An aspartate on one helix of the target, a DUF1798 family protein, lies in the middle of the surface considered here. A valine sits about a turn along the same helix, and phenylalanines occupy nearby loops. The binder is a nanobody (VHH) of 125 residues. Every structure and every verdict on binding that follows comes from computation, and none from experiment.

Target sequence: MLQQCIESLMNDIIRIEHYFKASKDGQQFNFVMDIQPFTEKVDKHLSMLENYKVQVISLPLMNEKKYQLMIAHIKDLSVSCFFSKTSKKVFIDQFKAVKHELHYLNRMINT

Starting nanobody sequence: QVQLVESGGGVVQPGRSLRLSCAASGSISSLSASGWYRQAPGKQRELVASILILSGATNYADSVKGRFTISRDNSKNTMYLQMNSLKPEDTAVYYCYAAPTYRGFFGKAEEYLYWGQGTQVTVSS

A model of the two together, with the target as the first chain:
């Protein structure tokens, strides 16, 4: 269901924020043990959301362009969060945009 | 339908610099990562450097860290590889690539990678 897809992605961005803070604090991440399993999980959640694309882009403040940009930001964040050299400004800007979009979607499907 | 056009290859002496460019056109909005592979004679193609298109996060092979810098101008959809302190072992054909998935950032080949035709870099004394 669409609500489950949005909730899964909202949980994913919470984990993304935690990974980013950890990487800035000097934690090293292993590709096989840490990065790949997480990014594959996020990719799975995004593929499930794709089944509801028409419904999502039909919402009053959504469109095809905003949908594609949200997907692109989530994909990029799911990787960049593991690297301490990722720009904090760029990361925070992308993260806030995704968080705003997901909270909008969550609000609209619960009303 | 992504087209990649490379430029900037050539013959240089050891210790010199070259800058490679890769211009992308076509259906580029679906791309997540891009980068450079190289292939020396008799060797397998290896990842040199990659970049995430939106965040600008970078990844480098150990053999080029500190000498090569990958960058991207998103307004021109052009990726660059600045190669400093070139060594004879850097001699290879350099291929730019673009990928729709994050796996291309890590040097994992994907079914849908887009490739340039390659540009020769020769470093000889």
């Amino acid at each position: 269901m669409l609500q489950q897809c949005i909730e899964s992605l909202m949980n994913d961005i919470i984990r993304i924020e935690h990974y980013f803070k950890a990487s800035k604090d000097g934690q090293q991440f292993n590709f096989v043990m840490d990065i790949q399993p997480f990014t594959e999980k996020v990719d799975k959640h995004l593929s499930m959301l794709e089944n509801y694309k028409v419904q999502v882009i039909s919402l009053p403040l959504m469109n095809e362009k905003k949908y594609q940009l949200m997907i692109a930001h989530i994909k990029d964040l799911s990787v960049s969060c593991f690297f301490s050299k990722t720009s904090k400004k760029v990361f925070i800007d992308q993260f806030k945009a995704v968080k705003h979009e997901l909270h909008y979607l969550n609000r609209m499907i619960n009303t | 339908q992504v087209q990649l056009v490379e430029s900037g290859g050539g013959v240089v002496q050891p210790g010199r610099s070259l800058r490679l460019s890769c211009a992308a056109s076509g259906s580029i909005s679906s791309l997540s990562a891009s980068g450079w592979y190289r292939q020396a004679p008799g060797k397998q193609r290896e990842l040199v450097a990659s970049i995430l298109i939106l965040s600008g996060a970078t990844n480098y092979a150990d053999s080029v860290k500190g000498r090569f810098t990958i960058s991207r101008d998103n307004s021109k959809n052009t990726m660059y590889l600045q190669m400093n302190s070139l060594k004879p072992e850097d001699t290879a054909v350099y291929y730019c690539y673009a990928a729709p998935t994050y796996r291309g950032f890590f040097g994992k080949a994907e079914e849908y990678l887009y490739w340039g035709q390659g540009t020769q870099v020769t470093v000889s004394s």

Numbering runs sequentially along each chain, without an antibody numbering scheme. The aspartate is the target's Asp76. From the nanobody's CDR2 loop, Leu52, Leu54 and Ser55 gather around it, while from CDR3, Tyr102, Phe105, Phe106 and Lys108 share a patch formed by the target's Phe31, Ile35, Val79 and Phe83. Replacements are always in the binder, and each design is compared with the baseline, the best design so far.

Tyr102Lys ranks lower than the starting design. The tyrosine rests against the target's Val79, whereas the lysine design has no reliable modelled placement. Trading a broad ring for a flexible, charged chain may cost that nonpolar contact, but without a trustworthy structure this is only an inference.

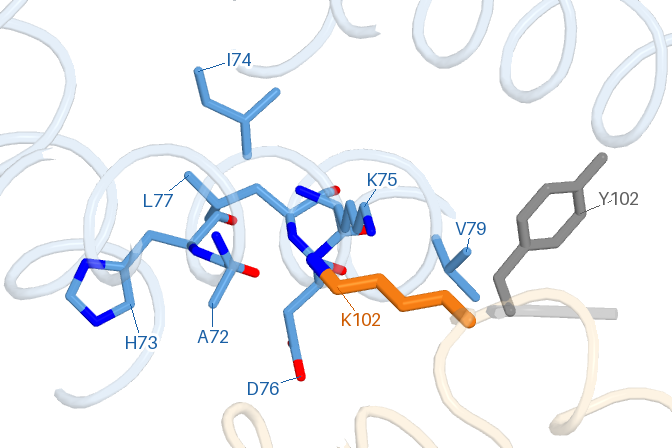
Tyr102Lys laid onto the earlier pose near target Lys75, Asp76 and Val79, with the old side chain in gray, the new one in orange and target residues in blue. Dashes in these pictures mark polar contacts in a single prediction; a bond that most other predictions lack is treated as absent in the text.

With Ile53Leu, predicted affinity decreases. Ile53 in CDR2 only grazes the target's Asp76, and the leucine design cannot be positioned with confidence. So faint a contact does not explain the loss. Moving the side chain's branch point may disturb the shape of the loop.

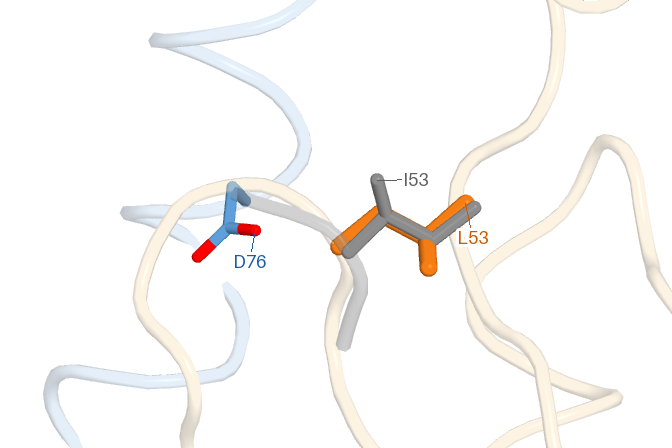
Ile53Leu beside target Asp76.

Tyr102Asn and Phe105Gln together are predicted to be damaging. Both original rings touch the target's Val79, and Phe105 also reaches Phe83. With polar amides in their place, the binding arrangement becomes uncertain. Less nonpolar surface is a plausible cause, though the loss cannot be assigned to either replacement alone.

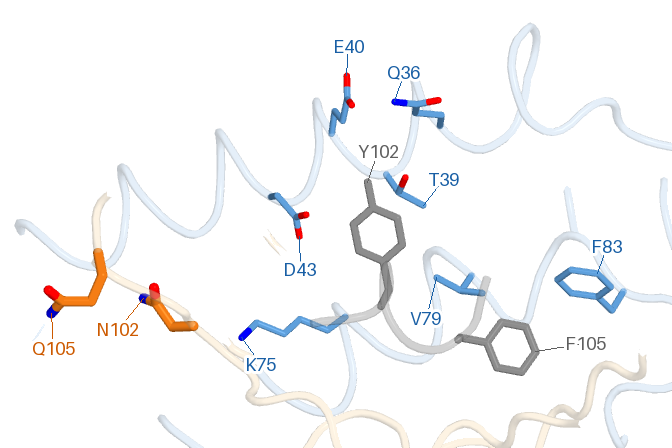
Tyr102Asn and Phe105Gln laid onto the earlier pose, with target Thr39, Asp43, Val79 and Phe83.

Leu52Phe ranks below the baseline. The leucine in CDR2 fits against the target's Asp76, Val79 and Ser80, and no dependable complex emerges with phenylalanine. Both side chains are hydrophobic, so size and shape probably matter here: a rigid, flat ring may not fit where a branched chain does.

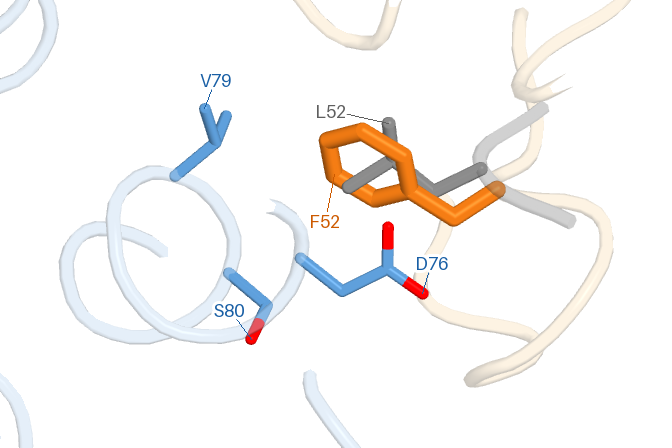
Leu52Phe next to target Asp76, Val79 and Ser80.

For Tyr102Asp, predicted affinity falls. The ring that covers the target's Val79 gives way to a short carboxylate, and the model no longer settles on a position for the binder. Aspartate offers little to a valine, and its charge may be unwelcome near the target's Glu40 and Asp43.

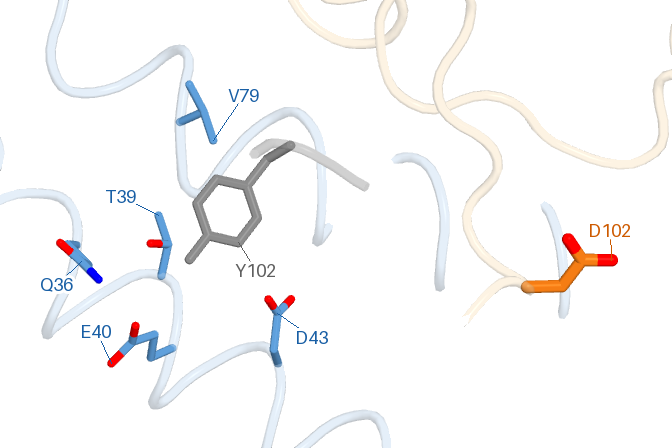
Tyr102Asp laid onto the earlier pose, with target Thr39, Glu40, Asp43 and Val79.

Tyr102Arg ranks far higher and becomes the baseline. Arginine keeps the contact with the target's Val79 and adds a salt bridge to Asp43 and a hydrogen bond to Ser78. It also lies against Thr39 and Lys75 and hydrogen-bonds to their backbones. Positive charge alone seems insufficient, since lysine ranks lower at this position. The likely difference is arginine's long reach and flat guanidinium group, which can donate hydrogen bonds in several directions at once.

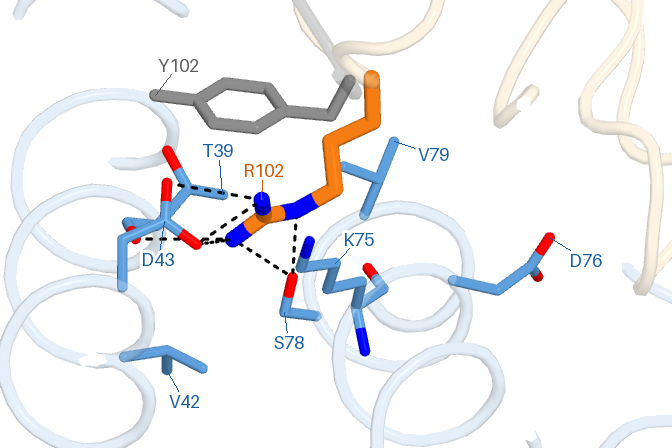
Tyr102Arg among target Thr39, Asp43, Lys75, Ser78 and Val79.

Ser55Ala with Lys108Arg is predicted to be severely damaging. In the baseline, Ser55 hydrogen-bonds to the target's Asp76 through both backbone and side chain, and Lys108 leans on Phe31. The new design yields no credible pose. Alanine lacks the hydroxyl that partners the aspartate, which makes it a natural suspect, but the arginine may contribute too.

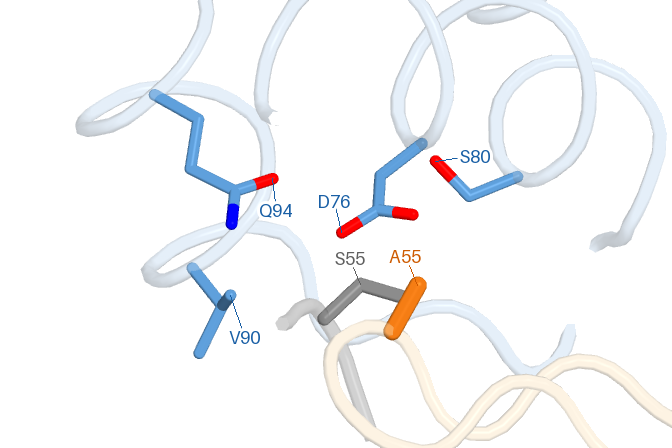
Ser55Ala near target Asp76, Ser80, Val90 and Gln94.

Leu52Lys sharply decreases predicted affinity. The leucine's fit against the target's Asp76, Val79 and Ser80 is exchanged for an unresolved placement. A lysine might seem a good partner for the aspartate, but a nearby opposite charge does not guarantee a salt bridge. Burying an ammonium group in a spot that suits leucine is probably costly.

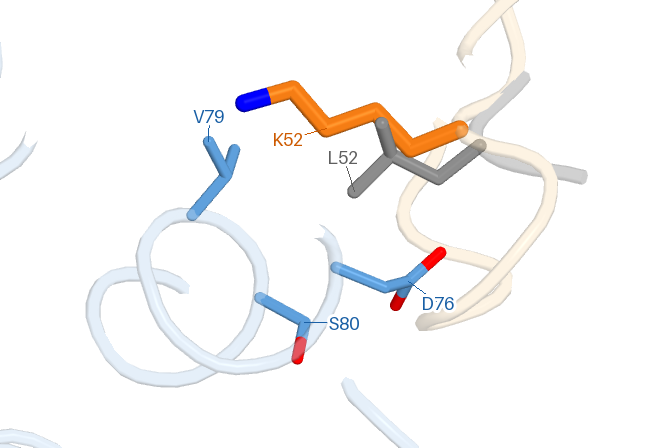
Leu52Lys laid onto the earlier pose at target Asp76, Val79 and Ser80.

The design carrying Leu54Trp and Phe106Tyr ranks far lower. Leu54 ordinarily contacts the target's Ala72, His73 and Asp76, while Phe106 nestles among Phe31, Ile35, Val79 and Phe83. After the replacements, the modelled complex is unreliable. Tryptophan may crowd the helix, or the tyrosine hydroxyl may be stranded in nonpolar surroundings, and this pairing cannot separate the two.

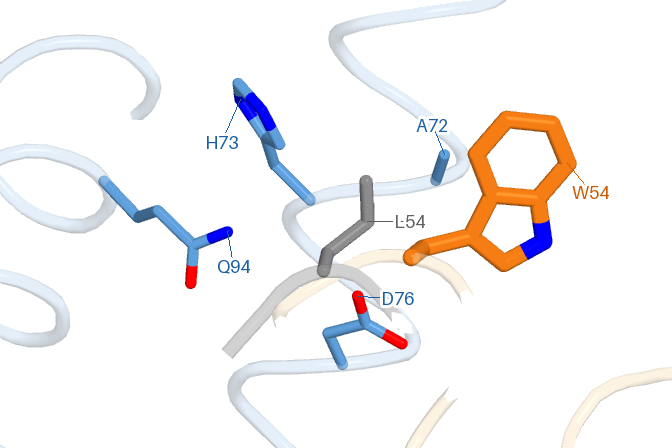
Leu54Trp with target Ala72, His73, Asp76 and Gln94.

Ala57Leu is predicted to be strongly advantageous, and it joins Arg102 in the baseline. Alanine at this CDR2 position scarcely reaches the target's Ser80 and Thr86, whereas leucine settles against Ser80, Phe83 and Lys85. Other binder residues adjust as well. Thr58 gains backbone and side-chain hydrogen bonds to Lys85, Arg103 meets Phe31, and Phe105 loses its contact with Phe83. The larger side chain appears to fill spare room and draw CDR2 against the target loop.

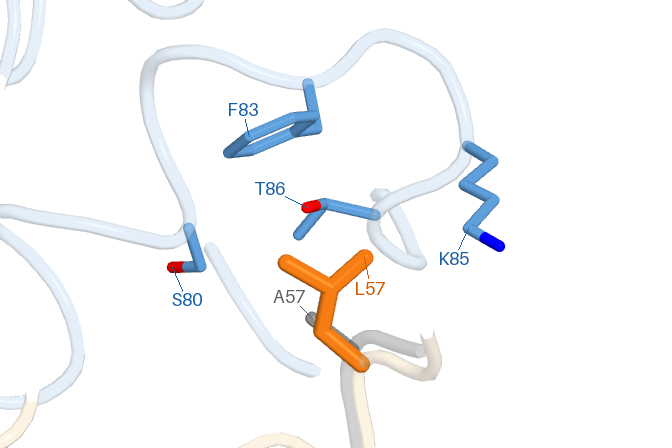
Ala57Leu beside target Ser80, Phe83, Lys85 and Thr86.

Lys108Leu is predicted to be tolerated, ranking about level with the baseline, which stays as it is. Leucine contacts the target's Phe31 just as lysine does, although the binder's Arg103 loses touch with that ring. This suggests that position 108 serves mainly through its hydrocarbon portion and does not need a charge.

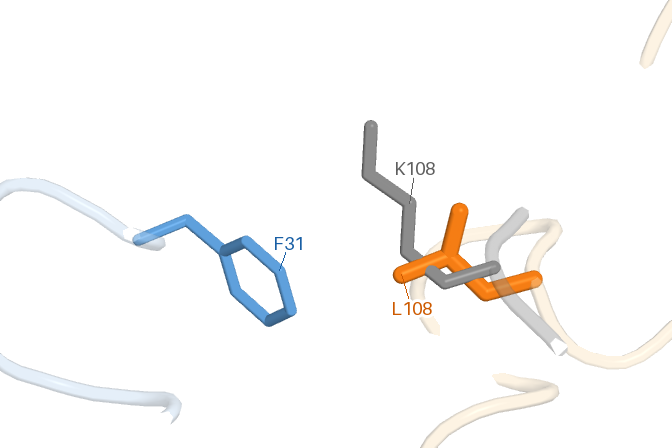
Lys108Leu next to target Phe31.

With Leu54Ala, predicted affinity drops steeply. Alanine still touches the target's Asp76, but the contacts with Ala72 and His73 disappear, as does the backbone hydrogen bond to Asp76. Elsewhere, the binder's Leu52 parts from Ser80, and Thr58 loses its side-chain hydrogen bond to Lys85. Leu54 therefore seems to seat much of CDR2, so that shortening it has effects beyond its own neighbours.

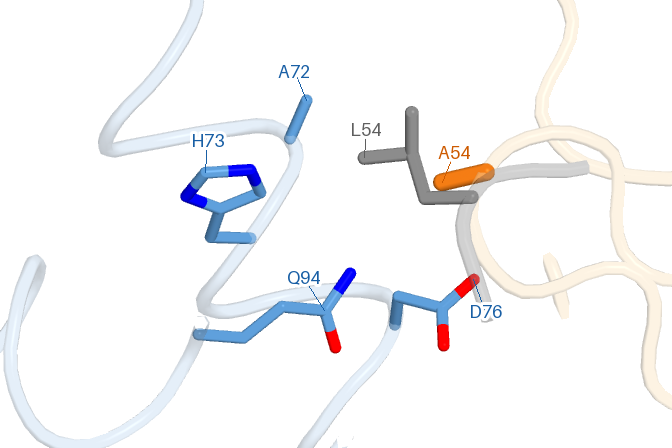
Leu54Ala with target Ala72, His73, Asp76 and Gln94.

Phe106Ile combined with Lys108Gln ranks far below the baseline. Isoleucine retains the target's Phe31 but misses Ile35, Val79 and Phe83, all of which phenylalanine reaches. Glutamine only brushes Phe31, and the binder's Arg103 comes away from it. The contacts point toward the missing aromatic ring as the larger problem, but the two replacements are not tested separately.

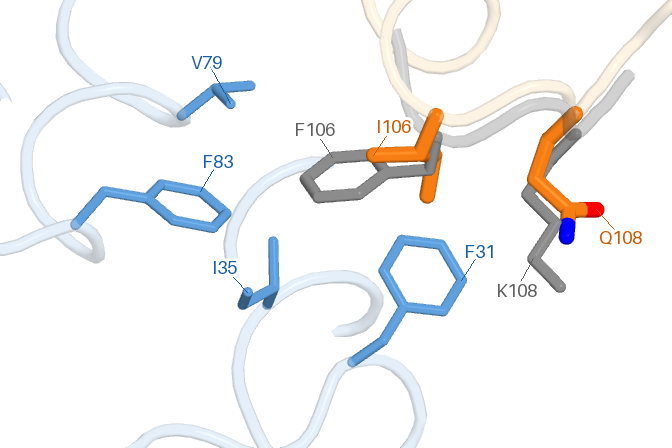
Phe106Ile and Lys108Gln near target Phe31, Ile35, Val79 and Phe83.

Arg102Tyr, which restores the starting residue, decreases predicted affinity. In this background, tyrosine hydrogen-bonds to the target's Thr39 and lies against Thr39, Asp43 and Val79. It cannot make the salt bridge to Asp43, and it lacks arginine's bonds to Ser78 and the Lys75 backbone. The binder's Arg103 also leaves Phe31. The comparison supports the value of arginine's polar network even with Leu57 present.

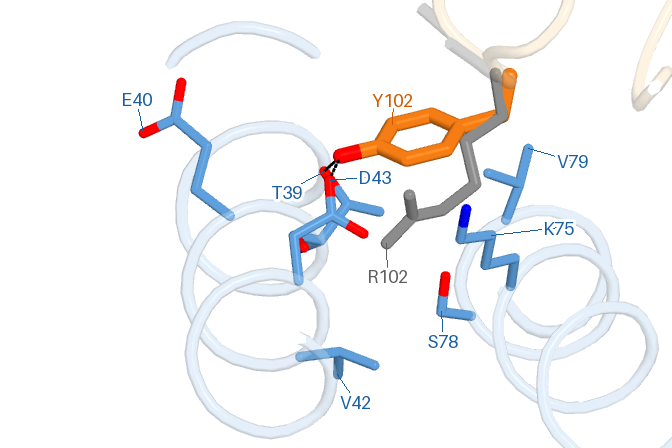
Arg102Tyr among target Thr39, Asp43, Lys75, Ser78 and Val79.

Leu52Arg is predicted to be heavily damaging. Leucine lies snugly on the target's Asp76, Val79 and Ser80, while the arginine design has no convincing docked arrangement. The side chain that does so well at position 102 presumably lacks the room or the partners here to satisfy its charged tip.

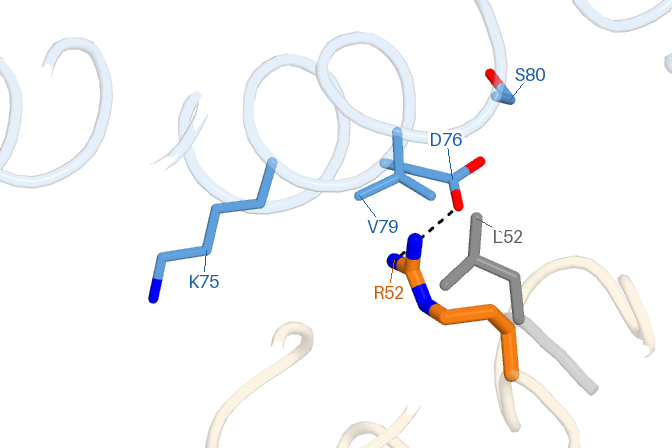
Leu52Arg near target Lys75, Asp76, Val79 and Ser80.

Leu52His ranks much lower. Histidine is closer to leucine in size, but it is flat and polar, and the model cannot confidently place it against the target's Asp76, Val79 and Ser80. Taken with phenylalanine, lysine and arginine, this suggests that the position needs both leucine's compact, branched shape and its nonpolar character.

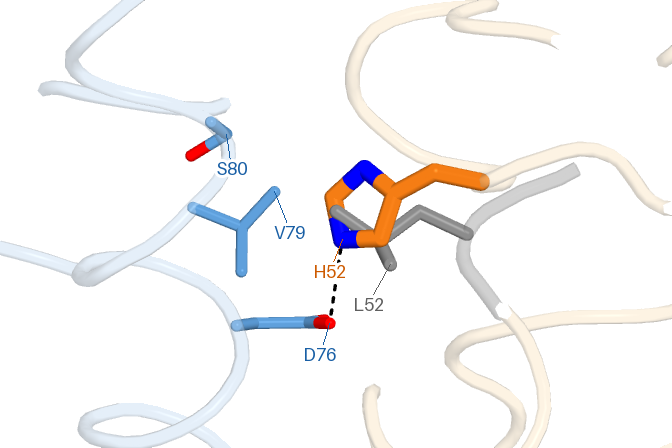
Leu52His beside target Asp76, Val79 and Ser80.

Under Ser55Asn and Phe106His, predicted affinity decreases greatly. The replacements alter both the serine bonded to the target's Asp76 and the ring lodged among Phe31, Ile35, Val79 and Phe83, and the resulting pose is too uncertain to read. Asparagine may have the wrong reach for the aspartate, and histidine may be too polar for the hydrophobic patch. Either or both could be responsible.

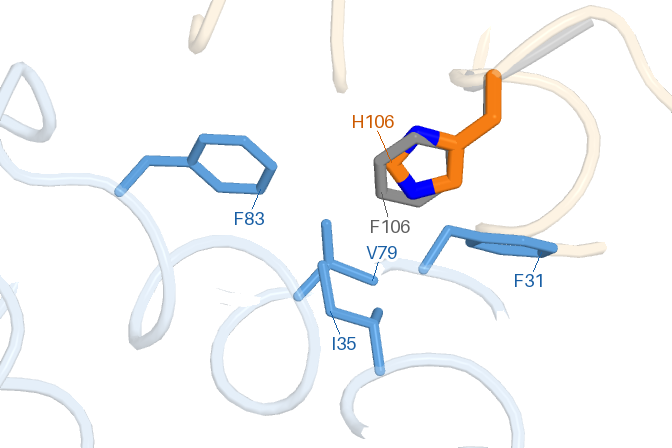
Phe106His laid onto the earlier pose, with target Phe31, Ile35, Val79 and Phe83.

Thr101Ser together with Arg103Leu ranks higher, and both CDR3 replacements enter the baseline. Neither threonine nor serine at position 101 keeps a steady contact with the target, and leucine at position 103 touches the target's Phe31 as arginine does. The contacts thus leave the gain unexplained. Leucine may be a better nonpolar partner for the ring, or serine may ease the loop's conformation, but neither can take the credit alone.

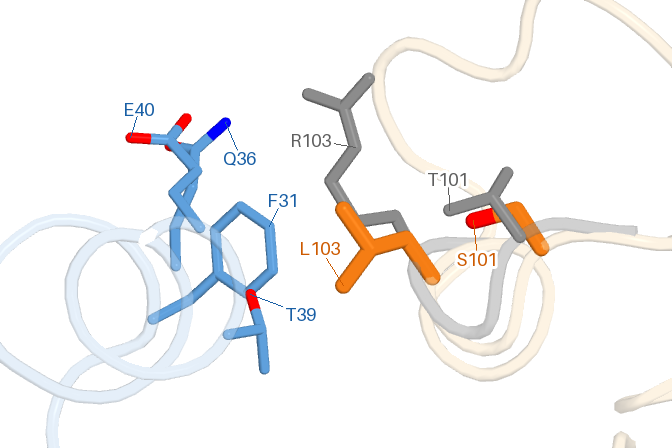
Thr101Ser and Arg103Leu near target Phe31, Gln36, Thr39 and Glu40.

The best design overall carries Ala57Leu, Thr101Ser, Tyr102Arg and Arg103Leu. It ranks far above the starting nanobody, and its interface is predicted with confidence.

Final nanobody sequence: QVQLVESGGGVVQPGRSLRLSCAASGSISSLSASGWYRQAPGKQRELVASILILSGLTNYADSVKGRFTISRDNSKNTMYLQMNSLKPEDTAVYYCYAAPSRLGFFGKAEEYLYWGQGTQVTVSS

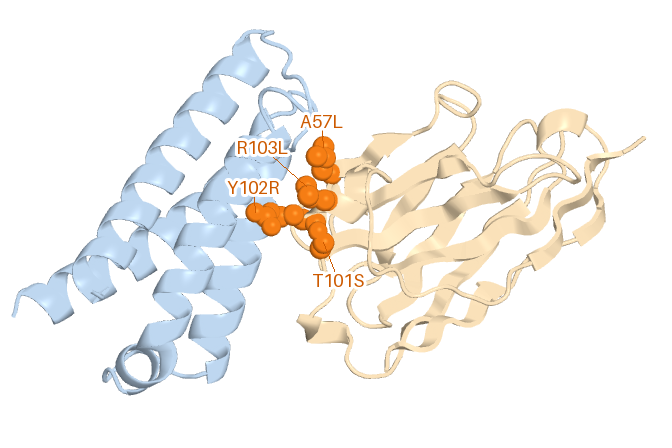
The whole final complex, with the target in pale blue, the binder in pale orange and the side chains that differ from the start as orange spheres.

Along the target helix bearing Asp76, the predictions favor a closely fitted CDR2. That means leucine at binder position 52 against Val79 and Ser80, leucine at 54 reaching Ala72 and His73, and the native isoleucine at 53. Serine at 55 supplies hydrogen bonds to Asp76, although it is only ever replaced alongside another residue. At 57, leucine is preferred to alanine, covering Phe83 and Lys85 while Thr58 bonds to Lys85.

In CDR3, the predictions favor arginine at 102, which links the target's Asp43 to Thr39, Lys75 and Ser78. They also favor keeping phenylalanine at 106 in the patch of Phe31, Ile35, Val79 and Phe83, again on the evidence of paired replacements. The edge at Phe31 looks more forgiving, accepting lysine or leucine at 108 and, together with Ser101, leucine at 103.

The predictions argue against rings or charges at 52, against shrinking 54 to alanine, and against lysine or aspartate at 102. On this target, a charged side chain appears to help where it can reach a set of polar partners, and the surrounding surface is best met by nonpolar side chains of the right size and shape.